# Design review: a minibinder against a Bacillota antitoxin

The target is an antitoxin from Bacillota, possibly a single domain of it.

Target sequence: MQIKPSASIRQNYNEIAALCKSSGEPVYLTKNGEGDLVVMDIEAFTRREKMLKLREELLAVEEDRLAGRSGVTLDELDSYLESIIDEVEHGKEASI

Starting minibinder: SILREKKREFMKKAREVQKELKEEVAPEGGEDPDSEAKLLLDILEELLVNFRNLKKLKKIRNRAGEVFPEDNPVVQVYDMYIELLELIEEARSQ

This is the structural model for those sequences.
Amino acid sequence: MQIKPSASIRQNYNEIAALCKSSGEPVYLTKNGEGDLVVMDIEAFTRREKMLKLREELLAVEEDRLAGRSGVTLDELDSYLESIIDEVEHGKEASI
Amino acid sequence: SILREKKREFMKKAREVQKELKEEVAPEGGEDPDSEAKLLLDILEELLVNFRNLKKLKKIRNRAGEVFPEDNPVVQVYDMYIELLELIEEARSQ
Repeated sequence: MQIKPSASIRQNYNEIAALCKSSGEPVYLTKNGEGDLVVMDIEAFTRREKMLKLREELLAVEEDRLAGRSGVTLDELDSYLESIIDEVEHGKEASI
Repeated sequence: SILREKKREFMKKAREVQKELKEEVAPEGGEDPDSEAKLLLDILEELLVNFRNLKKLKKIRNRAGEVFPEDNPVVQVYDMYIELLELIEEARSQ
């Protein structure tokens, strides 16, 4: 966690900016010993927003399913795929 | 067959990626809900929930592509699965 006085923005902007860009992490600014603002690299912040939106989309209408349905396992998916491929390939042979 | 070969490749990749992500999510008994590995594991698990729904899988894949590069392992798993489903659908329509 990086914590700097708010005056550091005016006095050491390039240092703060380089720290944000190299780490991809927020820098927390204090004012009178109290948390005030955060600064981040704009691309890192945009990525965080996209990740949050993605996670919200994954959880939206599906939350009720997590309680009663966890999806298939990879072994179950393998069997499913095998069966639909067999159906397609068997149908091709039958259509001779 | 081409379909069976692509299924085999997909399954191998999916199993490898799932194992690696599960190991990363809880390496020492702690869970970080904001971790990138946790997000990627959740995205992979959504494939297993929505495995029959090509339209929803494409939507999730496109959203993931906004965050992760094309060579991200989970994005690759989605691309391989979507390609396989599309090939199966093409074969059904013949």

Nothing was tested in an assay: all structures and effects on binding are model predictions.

## Round 1

With Arg15Gln/Glu66Arg, predicted binding was about the same, so the starting design remained the parent. In binder helix 1, Gln15 still lay against target Leu74 but gave up the salt bridges to Asp75 and Asp78. In helix 3, Arg66 only grazed target Lys50, plausibly because both are positive. New backbone hydrogen bonds from binder Pro33 and Ser35 to target Arg55 may have offset these losses.

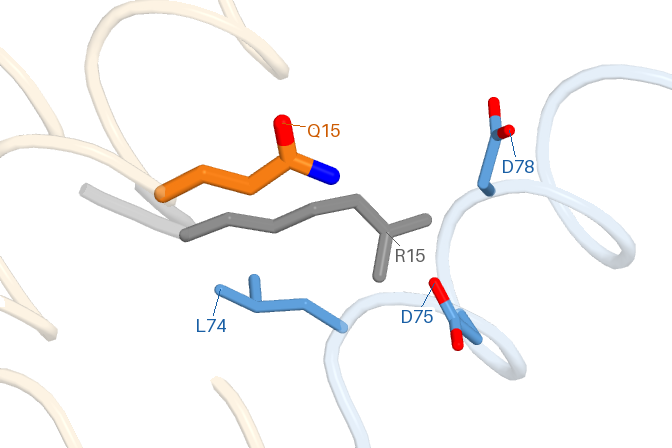
Arg15Gln near target Leu74, Asp75 and Asp78, with the old side chain gray, the new one orange and target residues blue. The close-ups each come from a single predicted structure, whose polar contacts are dashed; the description keeps to bonds found in a majority of the models.

## Round 2

Gln18Arg/Phe51Leu/Tyr81Ile made the binder no better or worse in the model and was not kept. Arg18 maintained contact with target Leu74. Leu51, in the loop after binder helix 2, met target Val72, Leu77 and Tyr80 as phenylalanine had, suggesting that this hydrophobic patch did not require a ring. In helix 4, the shorter Ile81 held target Leu81 but no longer reached Leu77.

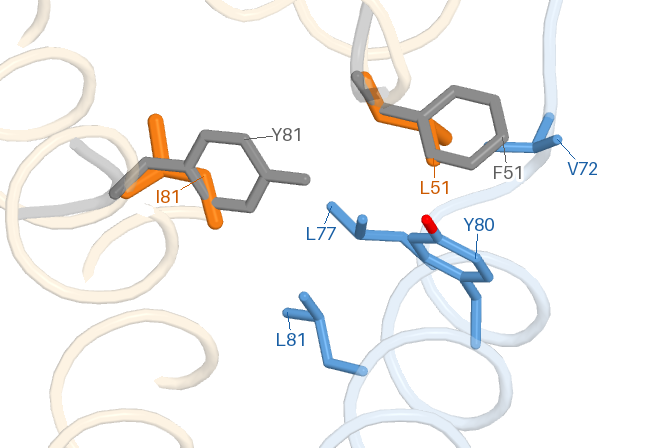
Phe51Leu and Tyr81Ile beside target Val72, Leu77, Tyr80 and Leu81.

## Round 3

For Leu39Ile/Glu66Gln, the prediction was essentially no change, and the parent stood. In binder helix 2, Leu39 had spanned target Met51, Leu54 and Arg55, whereas isoleucine, which branches nearer the backbone, met only Met51. Neutral Gln66 stayed against target Lys50. A new salt bridge between binder Lys56 and target Asp64 may have compensated.

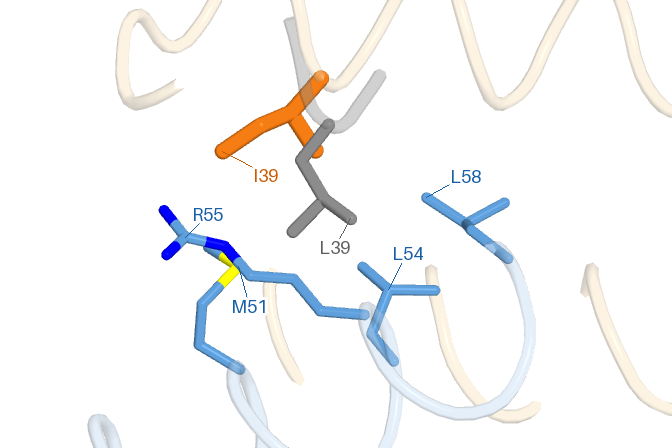
Leu39Ile beside target Met51, Leu54, Arg55 and Leu58.

## Round 4

The Phe51Lys/Arg63Lys/Leu84Ala variant's predicted affinity was close to the parent's, and it was set aside. Lys51 retained target Val72, Leu77 and Tyr80, presumably through the hydrocarbon part of its side chain. In binder helix 3, Lys63 lost the salt bridge to target Glu57 but also escaped the like charge of Lys53. Ala84 in helix 4 lost contact with target Leu81.

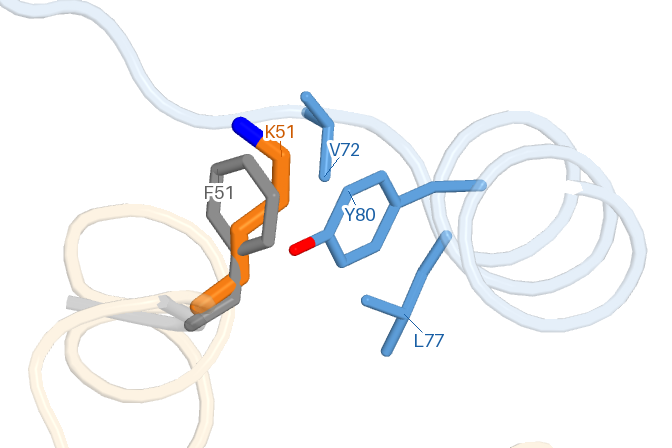
Phe51Lys against target Val72, Leu77 and Tyr80.

## Round 5

In the Arg4Leu/Arg52Ile/Ile88Val variant, the modelled interaction was roughly preserved, and the parent stayed. Leu4 in binder helix 1 kept target Ile85 but could not replace arginine's salt bridges to Glu82, Asp86 and Glu89. In the loop, Ile52 only brushed target Tyr80, while Val88 in helix 4 held target Ile84 and lost Ile85. The contacts did not explain why these losses mattered so little.

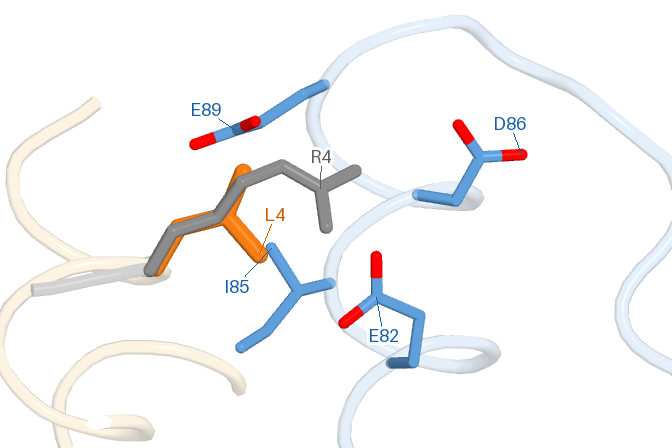
Arg4Leu near target Glu82, Ile85, Asp86 and Glu89.

## Round 6

With Ala14Leu/Phe51Ile, binding was expected to be largely unaffected, and neither change was retained. Leu14 in binder helix 1 rested on target Leu74, which alanine had scarcely reached, and Ile51 kept the loop's usual partners. Extra hydrophobic contact here brought no evident benefit.

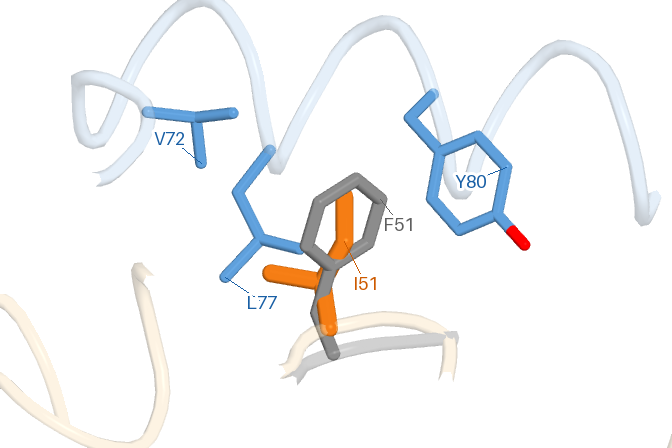
Phe51Ile against target Val72, Leu77 and Tyr80.

## Round 7

Arg4Lys/Gln18Glu/Lys56Gly left the binder binding much as before in the model, so the parent was unchanged. Lys4 paired with target Glu82 and Asp86 and lay against Ile85, but no longer bridged to Glu89. Glu18 stayed on target Leu74, and position 56 in binder helix 3 had no stable contact before or after. Salt bridges from binder Lys59 to target Glu57 and binder Arg92 to target Glu87 also disappeared.

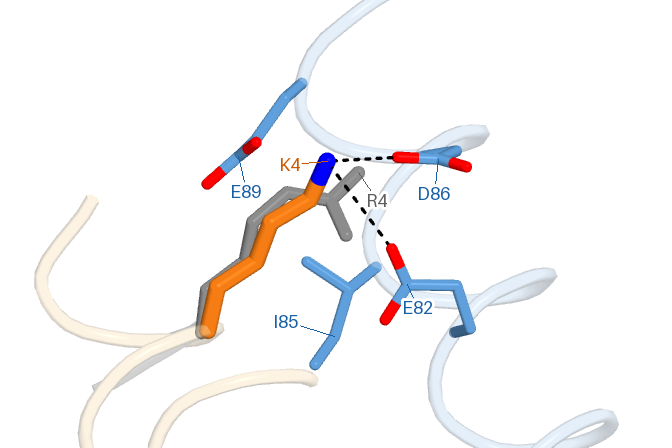
Arg4Lys near target Glu82, Ile85, Asp86 and Glu89.

## Round 8

For Glu45Asp/Lys59Arg, the prediction was a gain in binding, and this variant became the parent. Position 45 in binder helix 2 made no lasting target contact with either side chain. In helix 3, Arg59 lay against target Glu57 and formed a salt bridge, just as lysine had. Arginine's guanidinium group can pair well with a carboxylate, but the unchanged contacts did not account for the gain, and neither change could be credited alone.

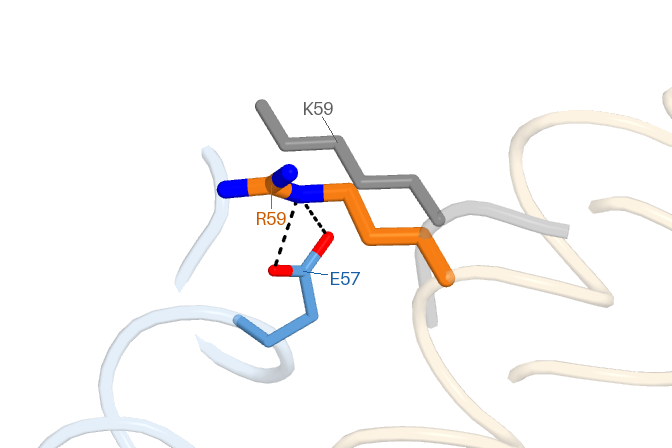
Lys59Arg beside target Glu57.

## Round 9

The Arg4Lys/Glu46Ala/Glu66Asp variant had higher predicted affinity than the parent and replaced it. In the parent's helix 2, Glu46 had bridged to target Arg65 while sitting close to the like charge of Glu62. Ala46 gave up both and settled against target Val61. Asp66 stayed on target Lys50, and Lys4 made the same contacts as in round 7.

Since that earlier Arg4Lys variant had brought no gain, trading repulsion for nonpolar contact at position 46 was a plausible explanation, although no variant isolated it.

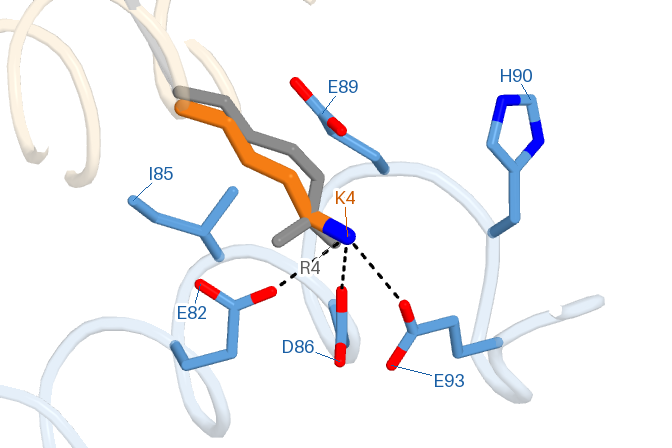
Arg4Lys near target Glu82, Ile85, Asp86, Glu89, His90 and Glu93.

## Round 10

In the Gln18Asn/Phe51Trp variant, the computed interaction remained about as strong, and the round 9 parent stood. The shorter Asn18 still reached target Leu74. Trp51 covered target Val72, Leu77 and Tyr80, so the patch apparently had room for a larger ring without rewarding it.

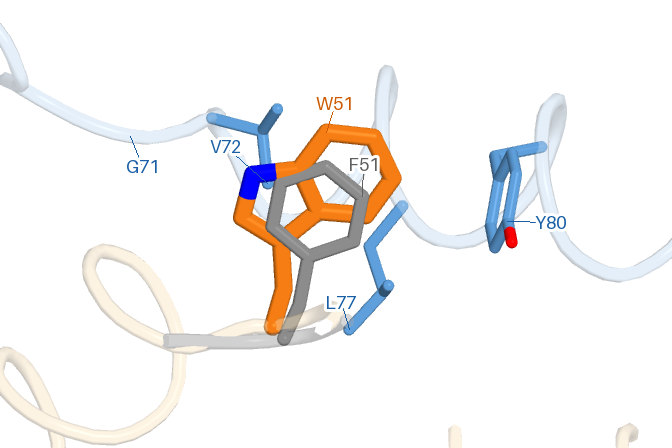
Phe51Trp beside target Gly71, Val72, Leu77 and Tyr80.

## Round 11

With Lys4Glu/Arg15Met/Ile88Leu, predicted binding hardly moved, and the changes were dropped. Glu4 lost the contacts with target Glu82, Ile85 and Asp86 and sat near the like charge of Glu89. Met15 exchanged salt bridges to target Asp75 and Asp78 for contact with Leu74, while Leu88 kept target Ile84 and Ile85. Binder Arg92 regained its bridge to target Glu87. As in rounds 1 and 5, the positive charges at binder positions 4 and 15 appeared dispensable.

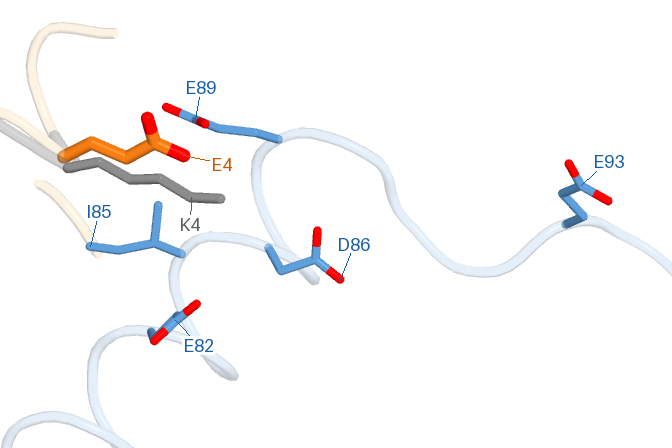
Lys4Glu near target Glu82, Ile85, Asp86, Glu89 and Glu93.

## Round 12

Asp45Ile/Lys56Asn made little difference to modelled binding and was not carried forward. Binder Ile45 reached target Arg65, where aspartate had made no stable contact. Neutral Asn56 lost the salt bridge that the parent's lysine made with target Asp64. These effects may have cancelled, or both may have been minor.

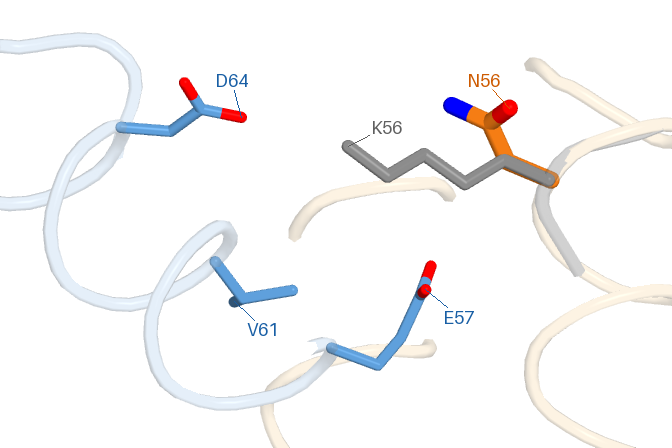
Lys56Asn near target Glu57, Val61 and Asp64.

## Round 13

For Phe51Met/Phe68Asp, the prediction was a loss of binding, so the parent was retained. Met51 kept target Val72, Leu77 and Tyr80. In the loop after binder helix 3, Phe68 had lightly touched target Leu54, whereas Asp68 made no stable contact. Binder Arg63 gained a salt bridge to target Glu57.

Given the tolerance of position 51, Phe68Asp was the likelier cause. A charge replacing that ring may have disturbed the binder's own packing, though the interface contacts could not establish this.

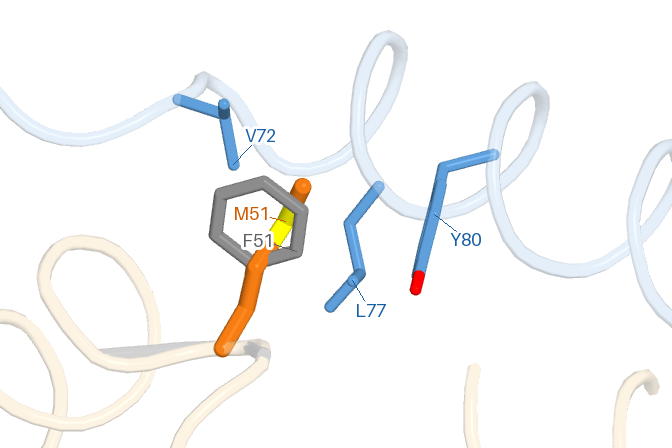
Phe51Met against target Val72, Leu77 and Tyr80.

## Round 14

The Leu3Val/Phe51Arg/Val67Ala variant's predicted affinity was lower than the parent's, and it was discarded. Val3 in binder helix 1 stayed on target Ile85. Arg51 hydrogen-bonded to the backbone of target Ser70 and kept Val72 and Leu77, but left Tyr80. Nearby, binder Leu48 lost its backbone-to-backbone hydrogen bond with target Val72. In helix 3, Ala67 only skimmed target Lys50, Met51 and Leu54, where valine had packed.

Either the disturbed loop pairing or the thinner hydrophobic contact could have been responsible. Lys51 had been tolerated, so positive charge alone seemed an unlikely reason.

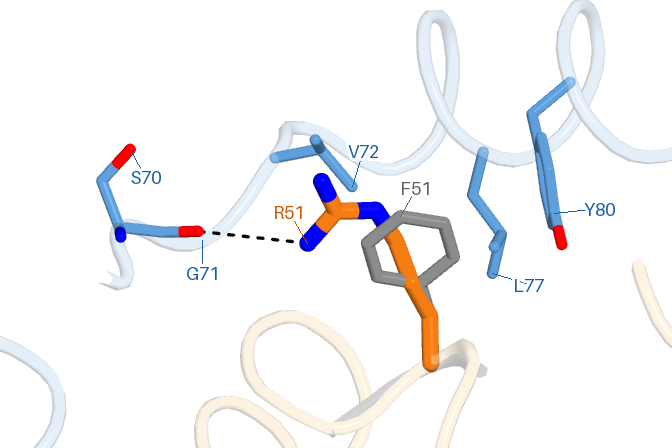
Phe51Arg beside target Ser70, Gly71, Val72, Leu77 and Tyr80.

## Round 15

In the Met11Gln/Leu85Phe/Arg92Glu variant, the modelled interaction was largely maintained, and the parent stayed. Gln11 in binder helix 1 replaced packing against target Leu74 with a hydrogen bond to its backbone and remained on Asp78, while binder Arg15 lost its bridge to that aspartate. In helix 4, Phe85 lost leucine's marginal contact with target Leu81. Glu92 still rested on target Val88, suggesting that this contact was indifferent to charge.

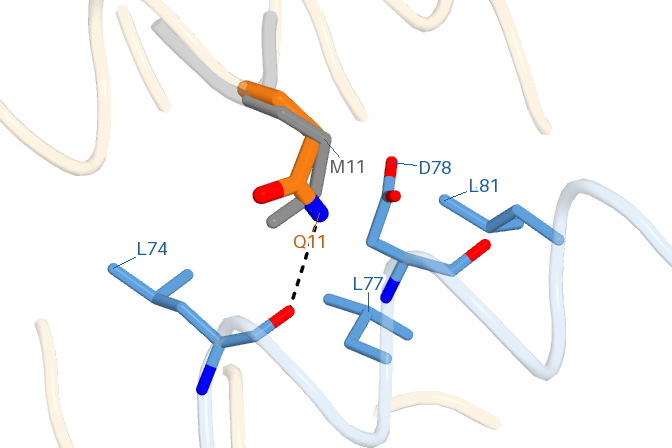
Met11Gln near target Leu74, Leu77, Asp78 and Leu81.

## Round 16

With Phe51Trp/Arg59Lys, binding was expected to stay about level, and the parent was kept. Trp51 repeated its round 10 contacts. Lys59 preserved the salt bridge to target Glu57, although binder Lys56 lost its bridge to target Asp64. That this reversal had no clear cost cast doubt on Arg59 as the sole source of the round 8 gain.

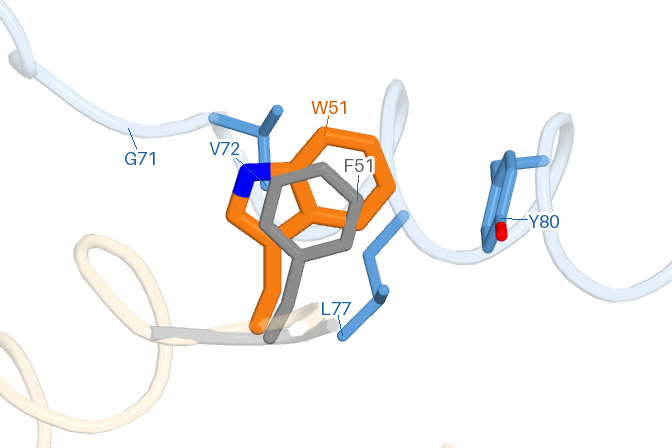
Phe51Trp beside target Gly71, Val72, Leu77 and Tyr80.

## The resulting design

The best design was the round 9 variant, carrying Arg4Lys/Glu45Asp/Glu46Ala/Lys59Arg/Glu66Asp. It was predicted to bind far better than the start, with a confidently modelled interface.

Final sequence: SILKEKKREFMKKAREVQKELKEEVAPEGGEDPDSEAKLLLDILDALLVNFRNLKKLKRIRNRAGDVFPEDNPVVQVYDMYIELLELIEEARSQ

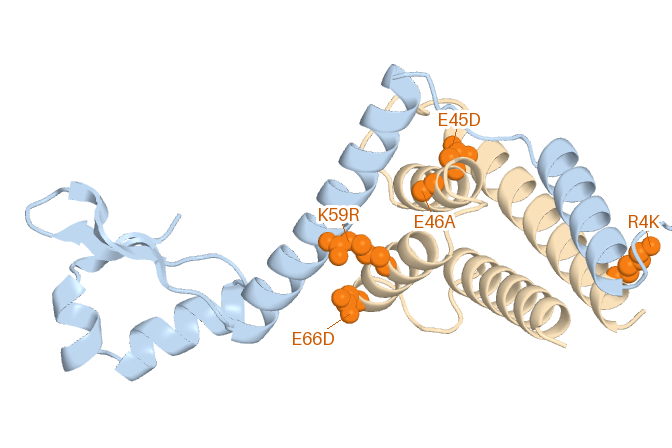
The whole final complex, with the target pale blue, the binder pale orange and side chains differing from the start shown as orange spheres.

## What this target wants

The predictions favored hydrophobic cover along two helical stretches of the target. Binder Leu39, Ile43 and Val67 covered the one bearing Met51, Leu54 and Leu58, with Ala46 and Val49 reaching Val61. Binder Phe10, Met11, Tyr81, Leu84 and Ile88 covered the other, from target Leu74 to Ile85. Between these stretches, binder Leu48 paired its backbone with target Val72. Position 51 accepted varied side chains with enough hydrocarbon to span target Val72, Leu77 and Tyr80.

Around this core, the favored design had a small nonpolar residue at binder position 46, aspartates at 45 and 66, and a basic residue at 59 facing target Glu57, though their separate contributions remained unresolved. Binder Lys4, Lys7 and Arg15 complemented target Asp75, Asp78, Glu82 and Asp86, but the charges at 4 and 15 were replaceable, and position 7 was never varied.

The predictions argued against Phe51Met/Phe68Asp and Leu3Val/Phe51Arg/Val67Ala. By inference, they favored keeping binder position 68 hydrophobic and avoiding changes that shrink Val67 or break the backbone pairing at Leu48.